# Designing a minibinder for AP-4-A phosphorylase

Our target is AP-4-A phosphorylase from Planctomycetota, or possibly one domain of it. Here is its sequence: MATDPLWAPWRLEYIKDPDRPKQPKNAGCFLCQYRDQPEKDREHFVFWRGEASFAVLNRFPYNNGHVLIAPLAHKGDITELNDEELLECQQELRVMTGLLREILNAQGFNIGLNLGEVAGAGLPGHLHWHLVPRWSGDSNFMTVIGDVNVIPQSLIALDELIRAKLNALT

We start from this 65-residue minibinder: MQFFFEDDDYIVMFDVLKDKDGEDEYLMNVWKRNGELIPPEDLDEKVYQRLFQKGLEIYEEEKRR

Predicted starting complex, target first:
């Protein structure tokens, strides 16, 4: 049997329920919900908004000061980003790395993406850079799971300090 | 253990480390709400002690979890 030479790999997605209505692309995306509700930025810990991206404190951090930086647009793959989106995310990563080093006394950082569910992405439809502060002896970055008890007042206070510091830079 | 809290016009970072003998060592940084760091020598003594005591109370409570 001859194979079709124009066969497209993206056609491999199975339809499990043909009668199911197609959900909106950003359904269940907390980053889109946060993006669209700027009046709740303090509640959501969205501390910065740019022209093409925004930044939020992770409420379920691997380490104290774990920041997420994401494009405003609901895009799941880095190949979908335009140059403005890509550059602005990197510029904000640079700013936040310096700021968090200063206020947290962080000794290092992990900066990266998880693209796709198999890479461990919790929200594969909306990509976001992780900026994770590190200290000597905080080993097992990938094993800090769910057991970290986040002190709610600590997140609120850190959010306020980050905002104040960013505002002073303008 | 590092954490932040707010008290009146201050934002505080409280950090507890273990020394080589396993005893607690404390670090406290204090900012105004505008992000200006306040050196310890510029902070009123009663305010410093109040903030430090609050940090200890939070630390001790979280340590019991």

The site on the target is mostly helical, with nonpolar Ile103, Leu104, Ala157, Leu158 and Leu161 alongside Ser154, Glu160 and Lys165. Target loops add residues such as Asn64 and Ile151. The binder meets this surface mainly with three strands, carrying Gln2, Phe3, Phe4 and Glu6 on the first, Ile11 on the second and Trp31 on the third.

Each trial mutates the best binder so far, which we call the working design. All the structures and binding effects are computed, and only experiments could confirm them.

1. We begin with methionine in place of Gln2, and the calculation favors it. Glutamine hydrogen-bonds to the target's Asn64 and to the backbone of Leu104. Methionine gives up those side-chain bonds but stays against Leu104, makes a backbone hydrogen bond with Asn64 and reaches the target's Trp135. A flexible, nonpolar chain probably suits the leucine and the aromatic ring. Met2 joins the working design.

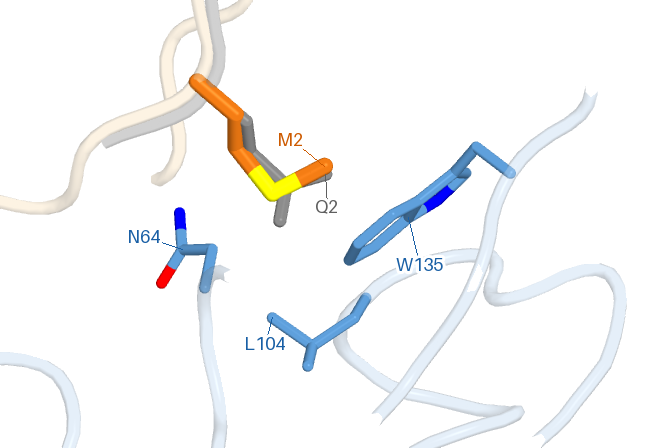
Methionine (orange) in place of Gln2 (gray), with the target's Asn64, Leu104 and Trp135 in blue. Only one of the repeated predictions is pictured each time, with dashes for its possible hydrogen bonds; the description keeps to bonds found in a majority of the models.

2. With leucine in place of Ile11, the binder is predicted to bind much more weakly. Isoleucine rests against the target's Ala157, Glu160 and Leu161, while the variant cannot be placed reliably. The two side chains are equal in size, so isoleucine's branching near the backbone, which suits a strand, may be what matters.

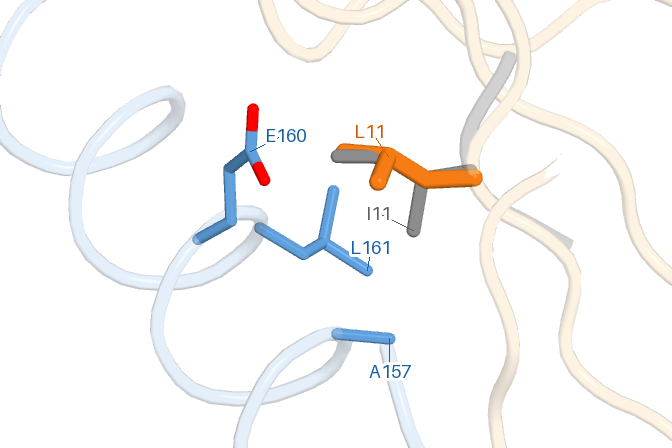
Leucine in place of Ile11, beside the target's Ala157, Glu160 and Leu161.

3. Next come glutamine in place of Phe4, tyrosine in place of Asn29 and methionine in place of Arg33. The set is strongly disfavored, and no dependable complex emerges. Phe4 ordinarily covers the target's Leu104, Ser154, Ala157, Leu158 and Leu161, whereas the other two only graze the surface. A polar amide on that greasy patch is the likeliest problem, though it is not tested alone.

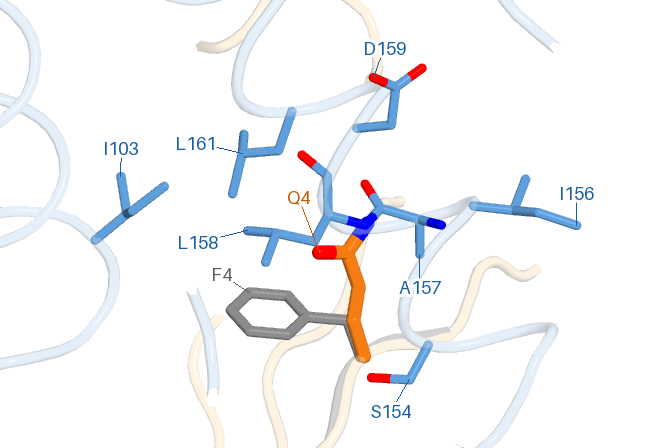
Glutamine in place of Phe4, overlaid on the earlier pose near the target's Ser154, Ala157, Leu158 and Leu161.

4. Now take leucine in place of Glu6, lysine in place of Leu27 and threonine in place of Val30. This variant is predicted to bind more tightly. Leu6 keeps the contact with the target's Ala157 and adds Glu160, which also gains a salt bridge to the binder's Arg33. Removing a negative charge beside Glu160 plausibly helps. Position 27 still only brushes the target and position 30 has no lasting contact, but we cannot divide the credit. All three carry forward.

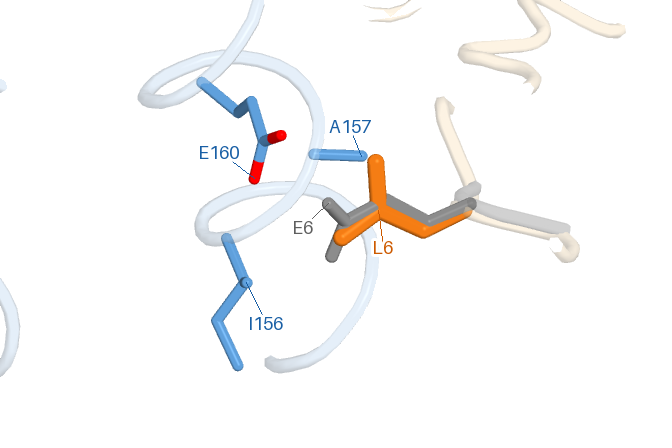
Leucine in place of Glu6, with the target's Ile156, Ala157 and Glu160.

5. Leucine in place of Met2, asparagine in place of Ile11 and valine in place of Glu62 are together heavily disfavored. The original residues touch the target at Trp135, at Glu160 and Leu161, and at Ile151, respectively. The variant has no trustworthy pose to inspect, but the earlier sensitivity of position 11 makes the polar asparagine a suspect.

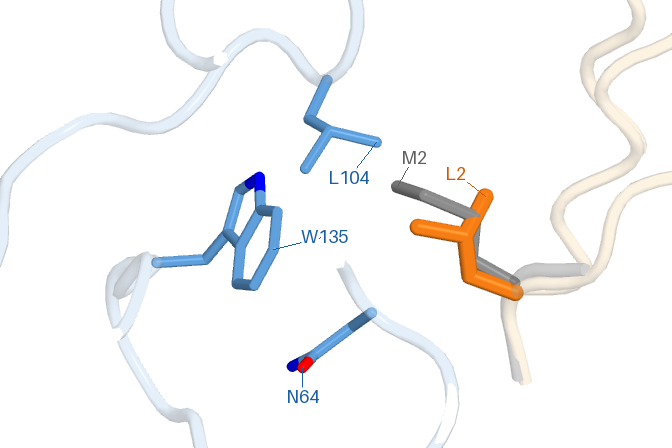
Leucine in place of Met2, overlaid on the earlier pose near the target's Asn64, Leu104 and Trp135.

6. This trial puts isoleucine in place of Met2, phenylalanine in place of Trp31 and lysine in place of Leu56. Predicted binding is far weaker. Yet Ile2 still meets the target's Trp135, Phe31 keeps Leu161 and adds Lys165, and position 56 stays out of the interface. The contacts do not explain this loss.

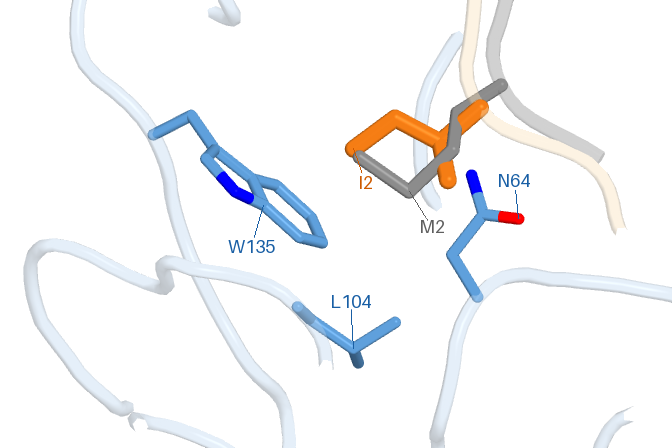
Isoleucine in place of Met2, beside the target's Asn64, Leu104 and Trp135.

7. What about tyrosine in place of Leu6? The calculation disfavors it. Tyrosine keeps the target's Ala157 but trades Glu160 for Ile156, suggesting that the long ring fits here less well than a compact side chain.

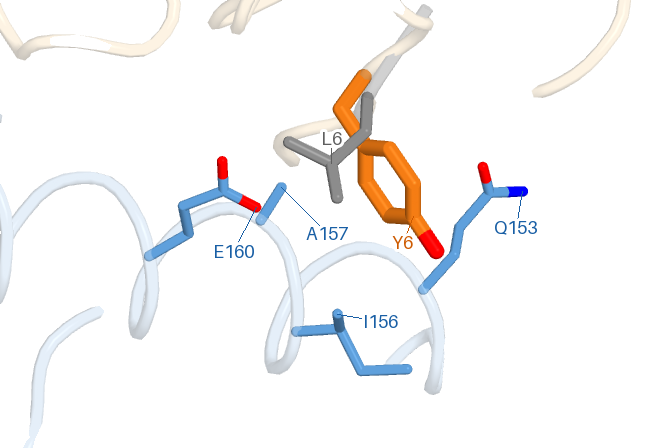
Tyrosine in place of Leu6, with the target's Gln153, Ile156, Ala157 and Glu160.

8. We try leucine in place of Phe4, aspartate in place of Trp31 and isoleucine in place of Asn34. The variant is predicted to bind far more weakly, and its position on the target is uncertain. Asn34 is peripheral, but both aromatic rings normally lie on the target's Leu161. Shrinking one and exchanging the other for a charge probably strips away much of the nonpolar packing.

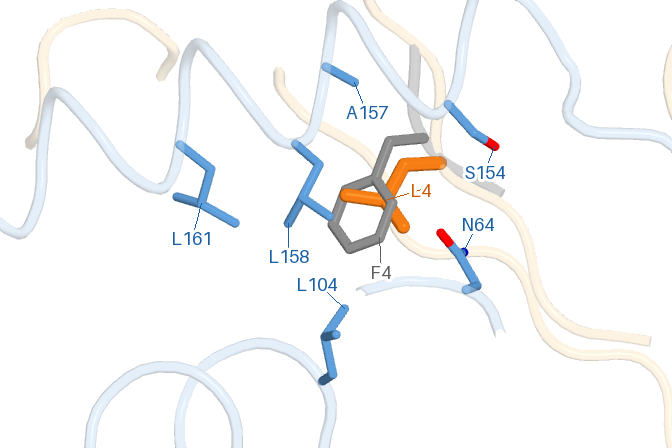
Leucine in place of Phe4, near the target's Leu104, Ala157, Leu158 and Leu161.

9. Here we have glutamate in place of Asp8, isoleucine in place of Asp15 and lysine in place of Tyr48. The calculation favors the combination. None of these positions holds a steady contact with the target, before or after, but the binder's Leu17 now settles against the target's Phe141. Isoleucine may stabilize the strand it shares with Leu17, although no mutation is isolated. The working design takes all three.

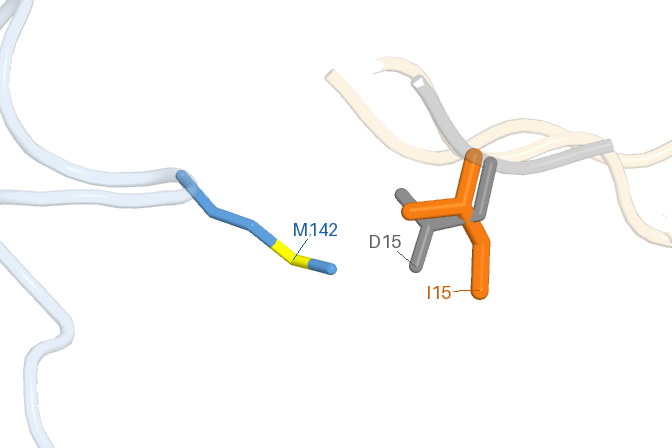
Isoleucine in place of Asp15, shown with the target's Met142.

10. Methionine in place of Trp31 is strongly disfavored. Tryptophan spans the target's Ile103 and Leu161, while methionine reaches only Leu161. The binder's Phe4 also loses its packing against Ser154, as does Ile11 against Ala157. The broad ring seems to help seat the neighboring strands.

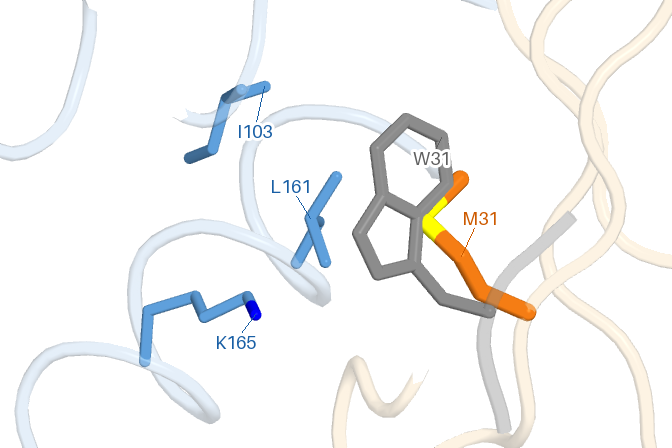
Methionine in place of Trp31, beside the target's Ile103, Leu161 and Lys165.

11. Combine leucine in place of Met2, arginine in place of Leu17 and phenylalanine in place of Trp31, and predicted binding is much weaker. Each position sheds nonpolar contact with the target: position 2 loses Leu104 and Trp135, position 17 loses Phe141, and position 31 loses Ile103. Any of these could contribute.

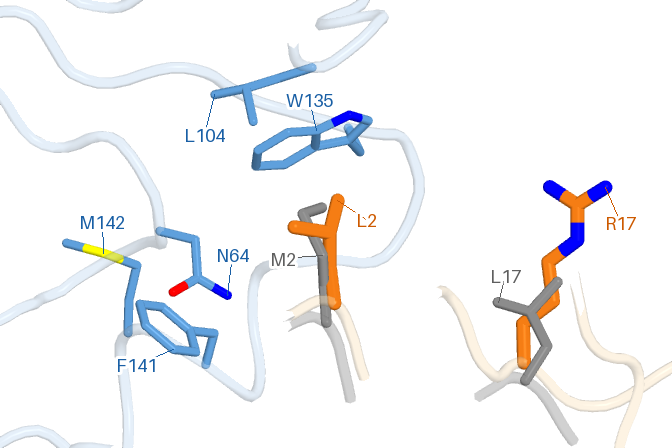
Leucine in place of Met2 and arginine in place of Leu17, with the target's Asn64, Leu104, Trp135 and Phe141.

12. Tyrosine in place of Phe4 is disfavored by the calculation. The added hydroxyl hydrogen-bonds to the backbone of the target's Ile103, and the backbone bond with Ser154 survives, but packing against both residues goes. Apparently the new bond does not repay the cost of fitting a polar group into this patch.

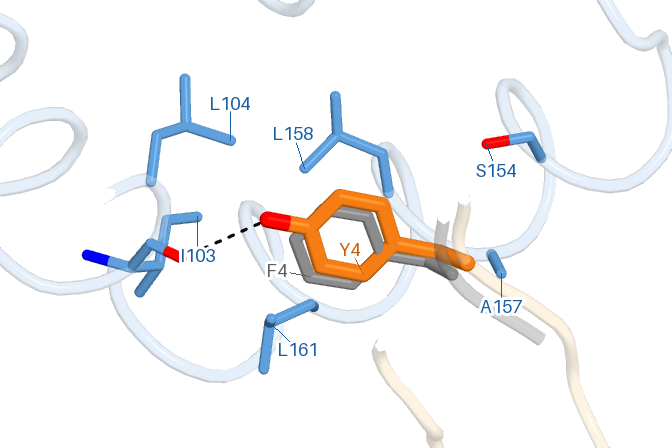
Tyrosine in place of Phe4, among the target's Ile103, Leu104, Ser154, Ala157 and Leu158.

13. Now consider tyrosine in place of Met13, valine in place of Glu62 and alanine in place of Arg65. This design is predicted to bind more weakly. Tyr13 gains packing against the target's Leu104, and position 65 has no steady contact either way. On the binder's helix, however, position 62 leaves the target's Ile151 and Ile58 leaves Gln153. Those losses may outweigh the gain.

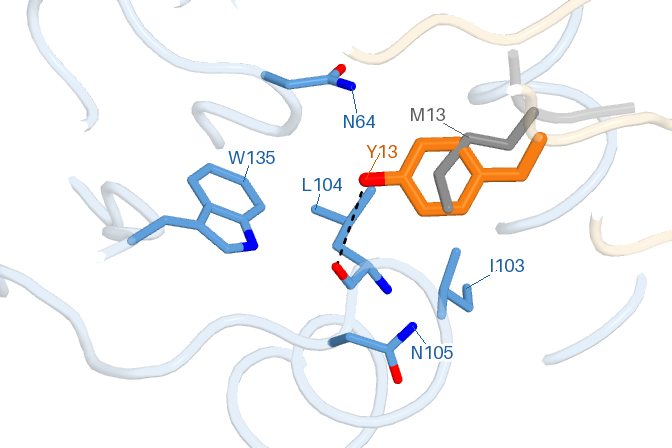
Tyrosine in place of Met13, near the target's Ile103, Leu104 and Asn105.

14. We put glutamine in place of Met2, tryptophan in place of Phe4 and phenylalanine in place of Asn29. The calculation strongly disfavors this and finds no convincing bound arrangement. Glutamine reverses the gain from the first trial, and tryptophan may be too bulky for Phe4's space between the target's Leu104 and Leu158. The effect at position 29, previously just skimming the target's Asn105, is unknown.

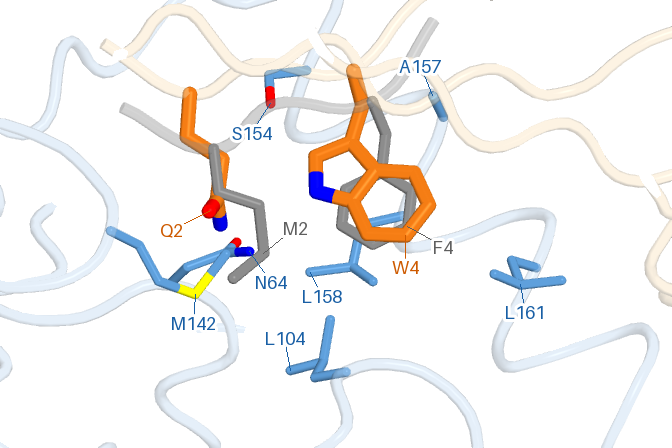
Tryptophan in place of Phe4 and glutamine in place of Met2, with the target's Asn64, Leu104, Leu158 and Leu161.

15. Valine in place of Leu6 leaves predicted binding about the same. Valine holds the target's Ala157 without reaching Glu160, so that second contact looks dispensable, and tyrosine's earlier penalty more likely reflects its bulk. The working design keeps leucine.

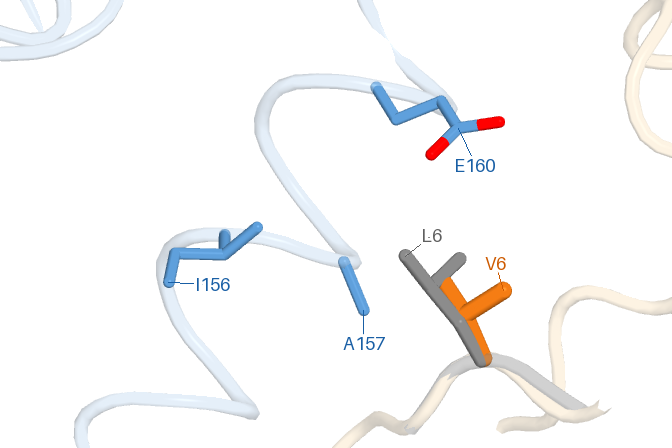
Valine in place of Leu6, beside the target's Ile156, Ala157 and Glu160.

16. With glutamine in place of Met2, asparagine in place of Ile15 and tyrosine in place of Trp31, the design is disfavored. Gln2 recovers its original hydrogen bonds but loses the target's Trp135, and Tyr31 exchanges the target's Ile103 for Lys165. Position 15 remains out of contact, yet the binder's Leu17 leaves Phe141, and Phe4 loses packing on Ile103 and Ser154. Thinner nonpolar contact overall is a plausible cause.

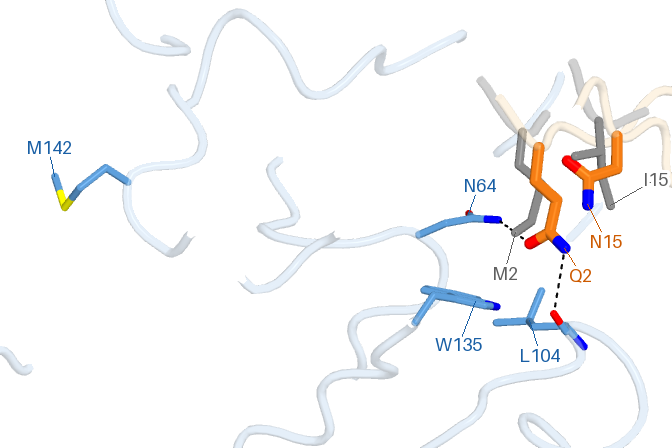
Glutamine in place of Met2 and asparagine in place of Ile15, with the target's Asn64, Leu104, Trp135 and Met142.

The best design, then, carries the mutations from trials 1, 4 and 9, and is predicted to bind far more tightly than the starting design. Its sequence is: MMFFFLDEDYIVMFIVLKDKDGEDEYKMNTWKRNGELIPPEDLDEKVKQRLFQKGLEIYEEEKRR

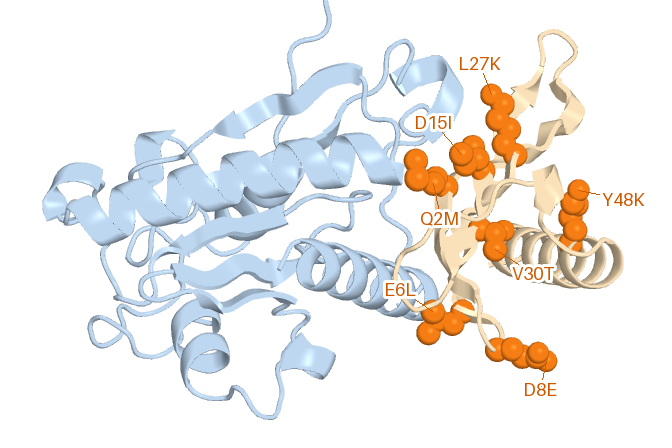
The final complex, with the target pale blue, the binder pale orange and the mutated side chains as orange spheres.

So what does this target want? The predictions favor a closely fitted nonpolar face on the binder's strands. At its center, phenylalanine at position 4 covers the target's Ile103, Leu104, Ala157 and Leu158, with a backbone hydrogen bond to Ser154. Isoleucine at 11 and tryptophan at 31 share the target's Leu161.

Around that center, they favor methionine at 2 against the target's Leu104 and Trp135, and a compact, uncharged leucine or valine at 6 against Ala157. The best design also pairs its Arg33 with the target's Glu160, Leu17 with Phe141, Ile58 with Gln153, Phe3 and Glu62 with Ile151, and the Gly35 backbone with Lys165, although none of these is tested alone.

The calculations argue against shrinking Trp31, reshaping Ile11, adding polarity or bulk at position 4, and placing a large ring or, probably, a negative charge at 6. In these predictions, an extra hydrogen bond is a poor trade when it costs nonpolar packing.